An antibody Fv designed against ComFB

The target is the competence protein ComFB from Clostridia, possibly a single domain of it. The site is a mostly helical surface that takes in a short loop.

Target sequence: MYAIYYFIVLNIIYAGDCKMEKTKKEYVLVNIAEELVRKKARELMADYDICKCEKCFLDVCAIVLNQSDAMYYTTEKGKLLQLLEATDYQFKTDLVVMILQAMKSVKENPKH

Starting Fv: VH: EVKLVESEGGLVQPGSSMKFSCTASGFTFSEKDMAWVRQVPGKGLEWVANINKNGSKTDYLDSLKSRFIISRDNAKNILYLQMSSLKSEDTATYYCARQSVTGVFNYWGQGTTLTVSS VL: DIVMTQSQKFMSTSVGDRVSVTCKASQNVNYQLAWYQQKPGQSPKALIYSIEYRLSGVPDRFTGSGSGTDFTLTINNVQSEDLAYFCQQSHNGRSTFGGGTKLEIK

Predicted starting complex, target first:
Amino acid sequence: MYAIYYFIVLNIIYAGDCKMEKTKKEYVLVNIAEELVRKKARELMADYDICKCEKCFLDVCAIVLNQSDAMYYTTEKGKLLQLLEATDYQFKTDLVVMILQAMKSVKENPKH
Amino acid sequence: EVKLVESEGGLVQPGSSMKFSCTASGFTFSEKDMAWVRQVPGKGLEWVANINKNGSKTDYLDSLKSRFIISRDNAKNILYLQMSSLKSEDTATYYCARQSVTGVFNYWGQGTTLTVSS
Amino acid sequence: DIVMTQSQKFMSTSVGDRVSVTCKASQNVNYQLAWYQQKPGQSPKALIYSIEYRLSGVPDRFTGSGSGTDFTLTINNVQSEDLAYFCQQSHNGRSTFGGGTKLEIK
Repeated sequence: MYAIYYFIVLNIIYAGDCKMEKTKKEYVLVNIAEELVRKKARELMADYDICKCEKCFLDVCAIVLNQSDAMYYTTEKGKLLQLLEATDYQFKTDLVVMILQAMKSVKENPKH
Repeated sequence: EVKLVESEGGLVQPGSSMKFSCTASGFTFSEKDMAWVRQVPGKGLEWVANINKNGSKTDYLDSLKSRFIISRDNAKNILYLQMSSLKSEDTATYYCARQSVTGVFNYWGQGTTLTVSS
Repeated sequence: DIVMTQSQKFMSTSVGDRVSVTCKASQNVNYQLAWYQQKPGQSPKALIYSIEYRLSGVPDRFTGSGSGTDFTLTINNVQSEDLAYFCQQSHNGRSTFGGGTKLEIK
């Protein structure tokens, strides 16, 4: 009898944890460089005379990421976009230049 | 097809207020930075203001910062320019433009003319 | 803000010619340099971004070059509709434009 009561009470406590999940933070590890490169490469390739297939897109990203510094951060799951917006202007500008150079390379020698 | 259409311009008196709108279609508006650029008669192009894709960041030509407000409604795909305390030097054709991450204005509206004259 | 100077307001040329439109920045624009064409009664049209990259659909007779503060738009095989050209910088998101260069076709 006491063991069943203990399980019931413990399950009530853990159900209360579900109500507290609204304050529970979910953290993610993110490489900001990768997130920015993916977003900006999509935008830049749309305006350039280059193959827009997934392979060419990923090749552009890979070339850039192998040359760029990683920027790992922990952030709350819902705040990734805010983190990307707060990223240093010069870092974002440097990534754009690297992406443009990678796009030129992939255009000349596509591997699709 | 990317399309940007500015609202009708007009003739107004100095000190008046006016609001331009720009209706966007043919792309995901909420994912693109937008700007207003004006062309003064007999002079060149002048950047007025820009706004990032979610509306959280705006910037303005310094001389216009106290009088002009850029805003956007991503649910309706509309860019706005609210202009107050208008002066004769604000007479221009105003263009709605989409701005690339490289800073180029790669798409432009047809332009709408504001005349500020007494 | 960065001042963009196009020292030649007018240039005389003929159909089929090669012309160079120059643009000088008051300071380094960090690769953020674009060129526009404008025909009478029309909106500006972007040609070149990031100094040398042609937008999709722009003919290869338009070539961008330069570095630092000195930039050139080269136009090969000038057409009768090639009228006005503007440079633009956008360093720190604060764009400024050159005063423009108009081609006078003879």

The structures and outcomes described here are all computed predictions, and none has been measured. Binder residues are marked HC (heavy chain) or LC (light chain), and unmarked residues belong to the target. Numbering is sequential along each chain, not by an antibody scheme. Each variant is compared with its parent, the best design so far.

With LC p.Gln32Leu and LC p.Gly93Met, predicted association with the target deteriorates sharply. In the parent, LC Gln32 in CDR-L1 hydrogen-bonds to Tyr89, which LC Gly93 in CDR-L3 only grazes. Leucine cannot make that bond, and methionine adds bulk where there was no side chain. The variant has no reliable pose, and either change could be responsible.

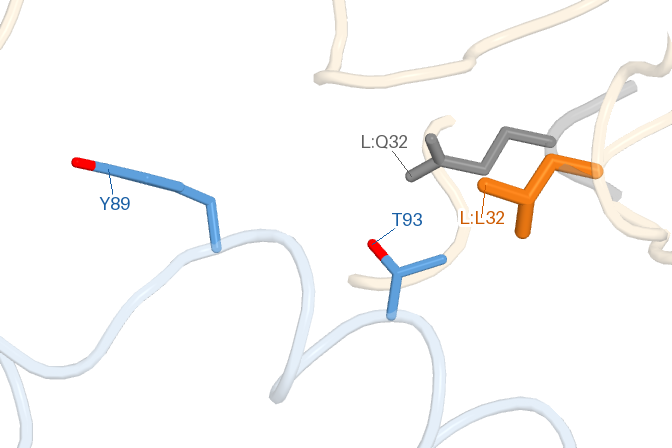
LC p.Gln32Leu, with the old side chain in gray, the new one in orange, and target Tyr89 and Thr93 in blue. Each close-up shows one of several predicted models, with close polar atoms joined by dashes; the text follows the consensus of the predictions, so the two can differ.

Introduced into the parent, HC p.Glu31His and LC p.Tyr49Phe produce no net change in predicted binding. The Fv sits differently, and HC position 31 in CDR-H1 brushes Glu85 instead of Glu43. The framework ring at LC position 49 moves from Leu100 to Thr93, Val96 and Val97. The pair is not kept.

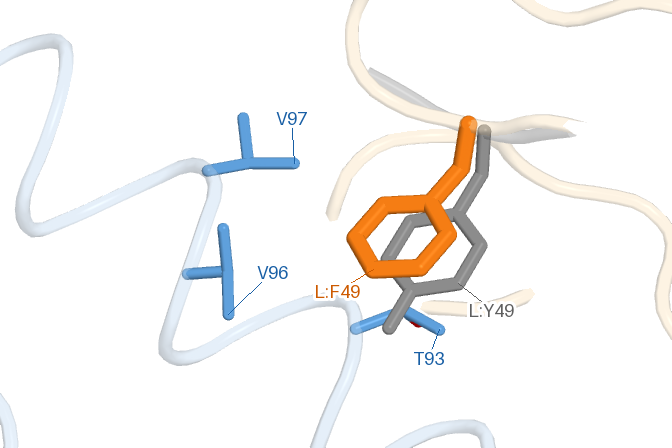
LC p.Tyr49Phe near Thr93, Val96 and Val97, with the parent laid onto the new pose.

The predicted affinity of the variant with LC p.Asn30Asp and LC p.Tyr53Phe is about the same as the parent's. LC position 30 in CDR-L1 stays at the fringe, near Gln90 and Thr93. In CDR-L2, LC Phe53 loses the hydrogen bond to the Leu100 backbone but still lies against Tyr48 and Leu100 and adds Lys104, suggesting that the ring matters more than its hydroxyl. The parent stays.

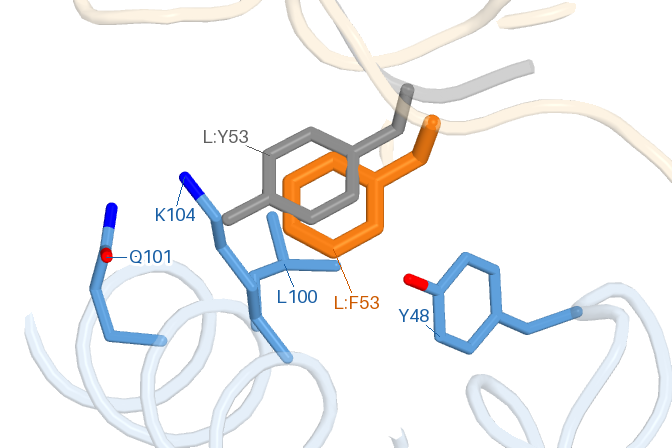
LC p.Tyr53Phe among Tyr48, Leu100, Gln101 and Lys104.

Two changes are made: LC p.Gln32Tyr and LC p.Glu52Lys. The predicted outcome for binding is a steep decline, with no dependable pose. LC Glu52 in CDR-L2 forms a salt bridge with Lys104, which a lysine would probably repel. Tyrosine may also be too large where LC Gln32 meets Tyr89.

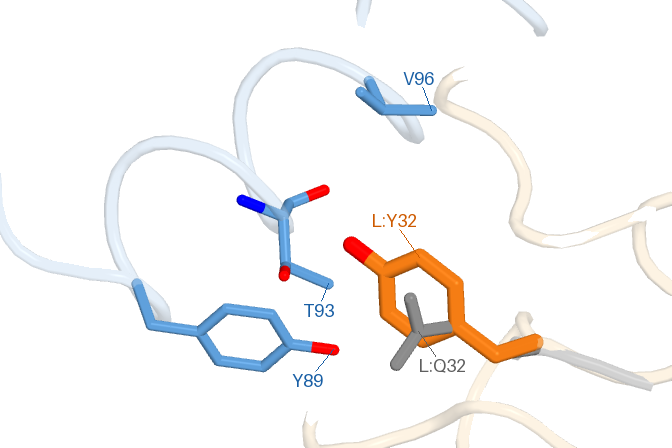
LC p.Gln32Tyr near Tyr89, Thr93 and Val96, laid onto the parent's pose.

With LC p.Tyr31Pro and LC p.Asn92Glu, modelled association deteriorates. The parent rests LC Tyr31 on Val97, while LC Asn92 lies against Tyr89 and hydrogen-bonds to it through its own backbone. Proline removes an aromatic surface and may distort CDR-L1, and glutamate brings a charge to CDR-L3, but the pose is too uncertain to separate these effects.

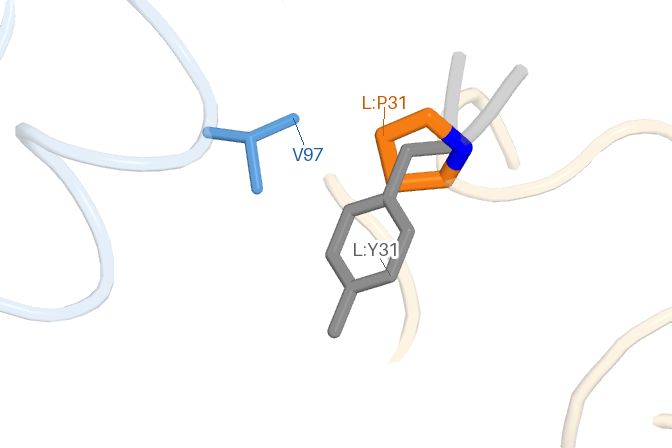
LC p.Tyr31Pro beside Val97.

Introduced together, LC p.Tyr53Phe and LC p.Asn92Gly leave predicted binding about level. The ring again holds Tyr48 and Leu100 without its hydrogen bond. LC Gly92 gives up nearly all contact with Tyr89, while HC Val101 gains packing against Glu43, so the lost contacts seem either minor or compensated. Neither substitution is kept.

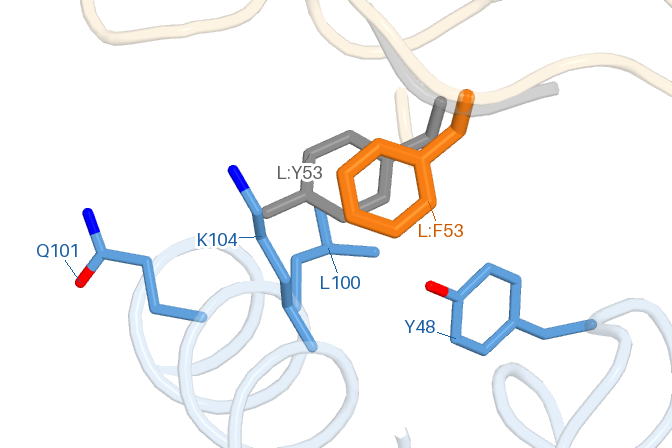
LC p.Tyr53Phe with Tyr48, Leu100, Gln101 and Lys104.

For the variant with HC p.Arg98Met and LC p.Leu55Tyr, computed affinity is much lower than the parent's. Both original residues, in CDR-H3 and CDR-L2 respectively, only skim Asp47, and the variant cannot be placed with confidence. Losing a positive charge near that aspartate, or crowding it with a ring, might hurt, but such faint contacts explain little.

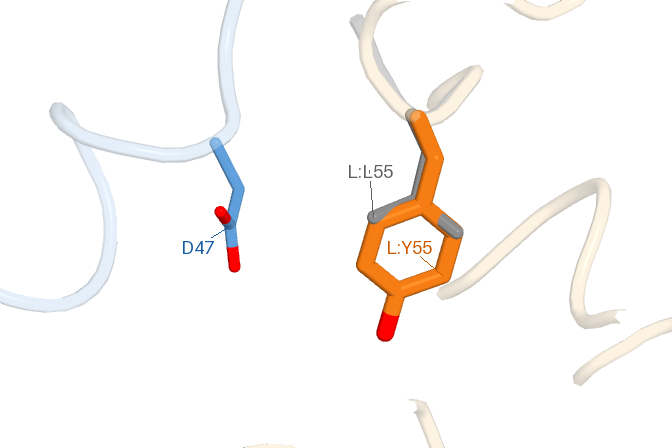
LC p.Leu55Tyr beside Asp47.

A single change is made: LC p.Tyr49Phe. The predicted outcome for binding is an improvement. Without its hydroxyl, the ring shifts from Leu100 to Asp47 and Tyr48. Elsewhere, HC Lys53 gains a salt bridge with Glu85, HC Ser100 hydrogen-bonds to Asp47, and LC Tyr53 reaches Lys104. The less polar ring apparently lets the Fv settle more closely, and this variant becomes the parent.

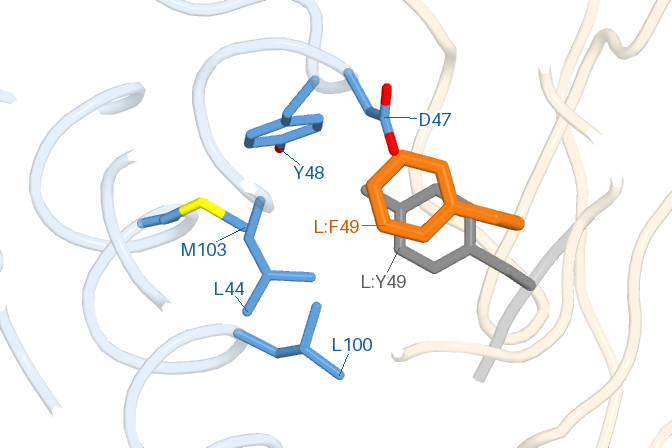
LC p.Tyr49Phe among Leu44, Asp47, Tyr48, Leu100 and Met103.

With HC p.Val101Met and LC p.Ser56Gln, association is predicted to weaken. In the parent, HC Val101 in CDR-H3 rests on Leu44, and LC Ser56 in CDR-L2 hydrogen-bonds to Lys52 and the backbones of Asp47 and Tyr48. The variant adopts another pose, with HC Met101 against Asp94 and Met98 and LC Gln56 against Tyr89. The new contacts, including a bond from the HC Met101 backbone to Asp94, seem not to replace those left behind.

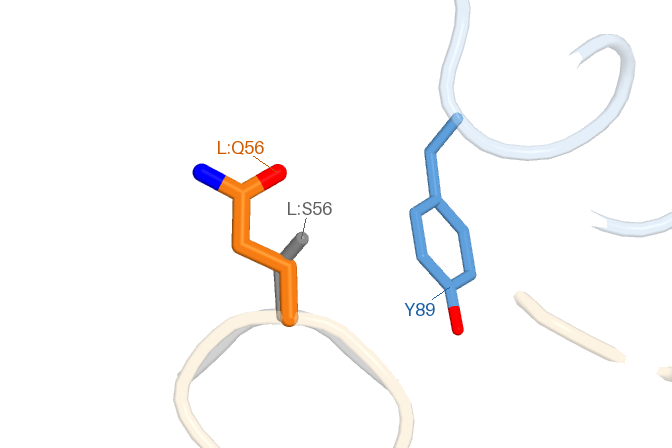
LC p.Ser56Gln near Tyr89, with the parent laid onto the new pose.

Introduced into the parent, LC p.Arg54Tyr and LC p.Leu55Val produce a large loss in predicted binding. LC Arg54 in CDR-L2, though close to the like-charged Lys107, holds Asp49 by both a salt bridge and a backbone hydrogen bond, whereas LC Leu55 touches that loop only lightly. No convincing pose emerges. Losing the charge pair is a plausible cause, although the branched valine may also disturb CDR-L2.

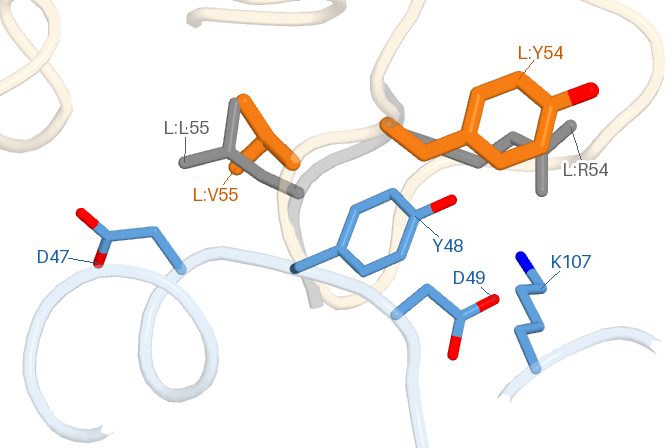
LC p.Arg54Tyr and LC p.Leu55Val near Asp47, Tyr48, Asp49 and Lys107.

The expected affinity of the variant with HC p.Val101Tyr and LC p.Leu55Arg is lower than the parent's. HC Tyr101 trades Leu44 for packing against Lys40 and Glu43, with a hydrogen bond to the latter. LC Arg55 forms no salt bridge with nearby Asp47 or Asp49, and HC Ser100 loses its bond to Asp47. The new polar contact may be a poor exchange for hydrophobic packing.

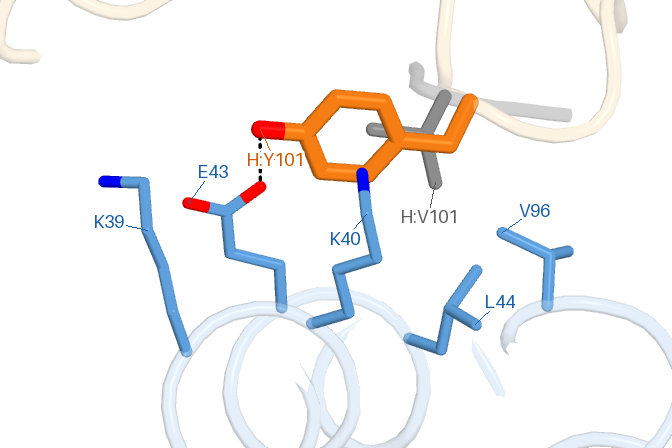
HC p.Val101Tyr with Lys40, Glu43, Leu44 and Val96.

The binder receives HC p.Val104Ala and LC p.Ser56Gln. The result is better predicted binding. LC Gln56 keeps the bonds to Lys52 and the Asp47 backbone but drops the one to Tyr48. HC position 104 in CDR-H3 has no stable target contact before or after. Asp47 loses its bond to HC Ser100 but gains a salt bridge with HC Arg98 and a hydrogen bond with HC Tyr107, perhaps because CDR-H3 settles differently. Both substitutions carry forward, with neither credited alone.

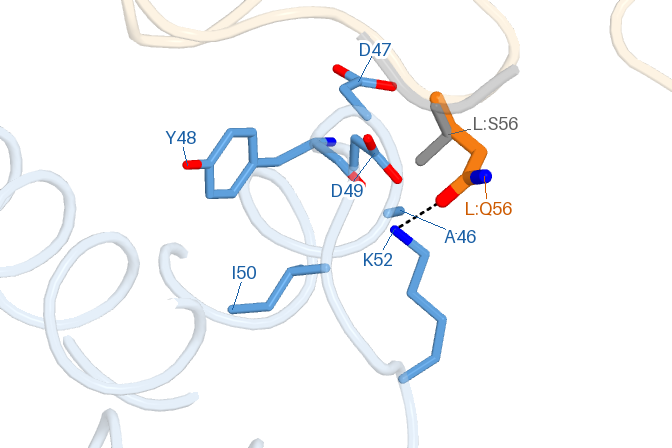
LC p.Ser56Gln beside Asp47, Tyr48, Asp49 and Lys52.

With LC p.Glu52Trp, modelled association deteriorates severely. The salt bridge with Lys104 disappears, and the tryptophan finds no lasting partner. Asp47 also loses its contacts with HC Tyr107 and LC Phe49. New hydrogen bonds to Gln101 and Tyr48 and packing against Glu43 do not compensate, which suggests that the bulky ring unsettles the wider interface.

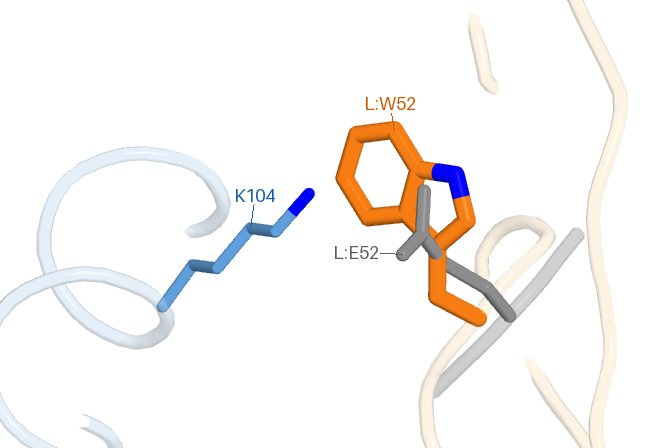
LC p.Glu52Trp beside Lys104.

Placed in the parent, LC p.Phe49Trp and LC p.Tyr53Val produce a large drop in computed binding. Both original rings touch Tyr48, with LC Phe49 also against Asp47 and LC Tyr53 against Leu100 and Lys104. Tryptophan may overfill one space while valine underfills the other, though there is no trustworthy pose to confirm this.

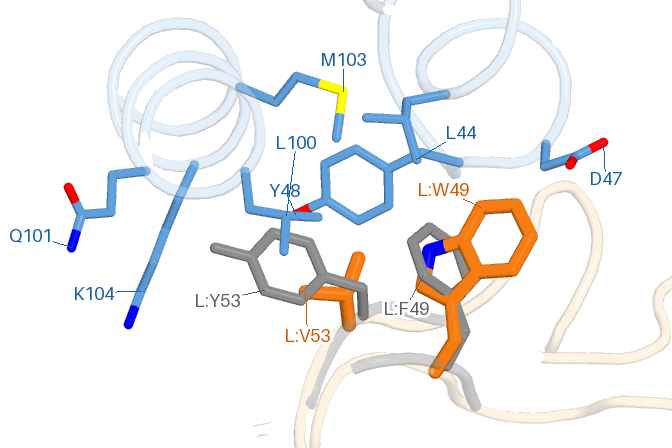
LC p.Phe49Trp and LC p.Tyr53Val near Asp47, Tyr48, Leu100 and Lys104, laid onto the parent's pose.

For the variant with HC p.Ser100Asn and HC p.Val101Met, predicted affinity is higher than the parent's. HC Asn100 hydrogen-bonds to Asp47, which the shorter serine only brushes in this parent, while HC Arg98 and HC Tyr107 lose their bonds to it. HC Met101 keeps the valine's contacts with Leu44 and Val96 and extends to Lys40 and Glu43. The same methionine accompanied a decline earlier, so any benefit from its reach seems to depend on its neighbours. Both substitutions are kept.

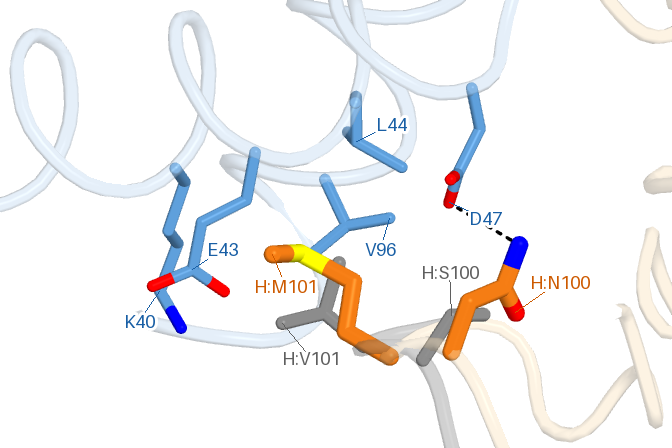
HC p.Ser100Asn and HC p.Val101Met with Lys40, Glu43, Leu44, Asp47 and Val96.

Two changes are made: HC p.Asn100Gln and LC p.Tyr53Asp. The predicted outcome is a large decline in binding, with no settled pose. Aspartate puts a small, charged group where LC Tyr53 covers Tyr48, Leu100, Met103 and Lys104, probably a poor match for this largely nonpolar patch. The longer glutamine may also misplace the bond to Asp47.

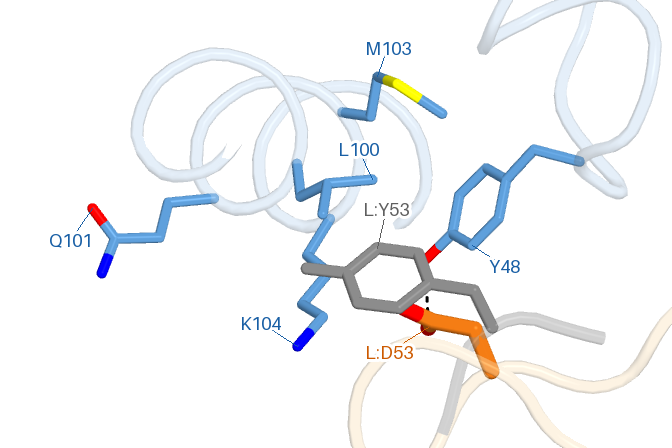
LC p.Tyr53Asp among Tyr48, Leu100, Met103 and Lys104.

With LC p.Ser50Asp and LC p.Tyr53Asp, predicted association falls steeply, and the Fv again has no reliable placement. LC Ser50 in CDR-L2 lies against Leu100, so both carboxylates would face that leucine. The cost of stripping water from them, along with the missing ring, is a likely explanation.

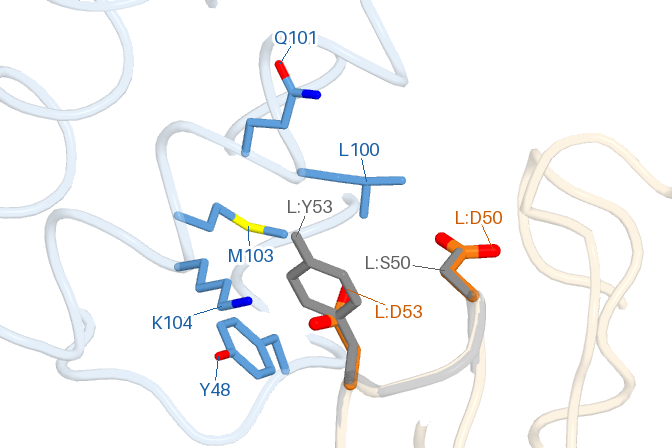
LC p.Ser50Asp and LC p.Tyr53Asp near Tyr48, Leu100, Met103 and Lys104, laid onto the parent's pose.

Introduced alone, LC p.Glu52Gln produces no net change in predicted binding. Glutamine loses the salt bridge but still lies against Lys104, and HC Arg98 regains its salt bridge with Asp47. Set beside the tryptophan result, this suggests that size and polarity matter more here than negative charge. The parent is retained.

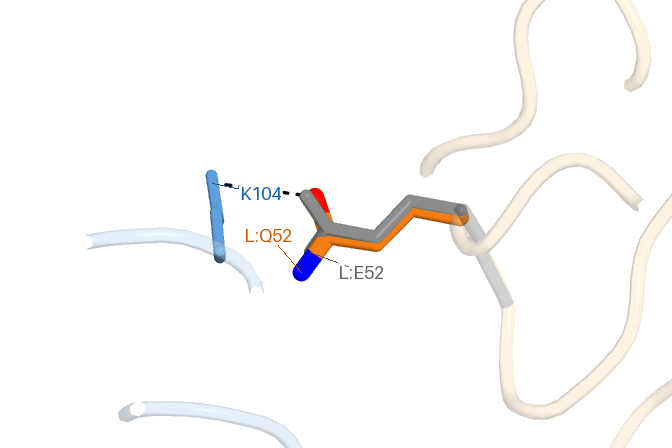
LC p.Glu52Gln beside Lys104.

The best design overall carries HC p.Ser100Asn, HC p.Val101Met, HC p.Val104Ala, LC p.Tyr49Phe and LC p.Ser56Gln. It is predicted to bind far better than the starting Fv, and its interface is modelled with confidence.

Final Fv: VH: EVKLVESEGGLVQPGSSMKFSCTASGFTFSEKDMAWVRQVPGKGLEWVANINKNGSKTDYLDSLKSRFIISRDNAKNILYLQMSSLKSEDTATYYCARQNMTGAFNYWGQGTTLTVSS VL: DIVMTQSQKFMSTSVGDRVSVTCKASQNVNYQLAWYQQKPGQSPKALIFSIEYRLQGVPDRFTGSGSGTDFTLTINNVQSEDLAYFCQQSHNGRSTFGGGTKLEIK

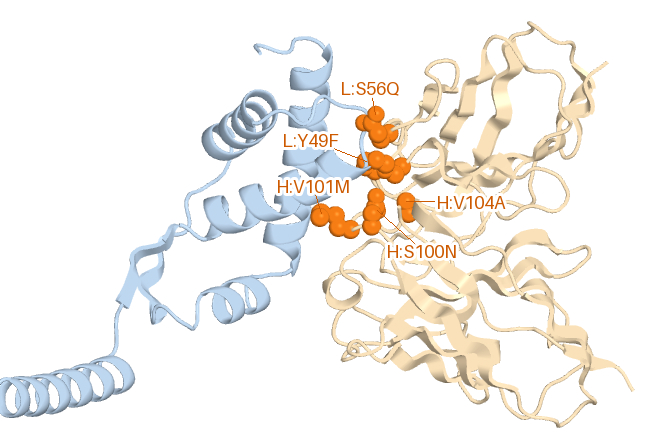
The whole final complex, with the target in pale blue, the binder in pale orange and the side chains that differ from the start as orange spheres.

The predictions favor a binder that meets the region from Asp47 to Lys52 with polar groups. Asparagines at HC positions 100 and 106 hydrogen-bond to Asp47, LC Arg54 pairs with Asp49, and LC Gln56 bonds to Lys52 and the Asp47 backbone. On the adjoining nonpolar surface, they favor phenylalanine at LC position 49 against Tyr48, tyrosine or phenylalanine at LC position 53 over Tyr48 and Leu100, and LC Tyr31 against Val96, Val97 and Leu100. A flexible hydrophobic side chain at HC position 101 suits Leu44 and Val96, at least alongside HC Asn100, and either glutamate or glutamine at LC position 52 suits Lys104.

The predictions disfavor tryptophan at LC position 52. On the evidence of paired substitutions only, they also argue against lysine there, aspartates facing Leu100, losing the ring at LC position 53, enlarging the one at LC position 49, tyrosine at HC position 101, and replacing LC Gln32, LC Arg54, LC Leu55 or HC Arg98.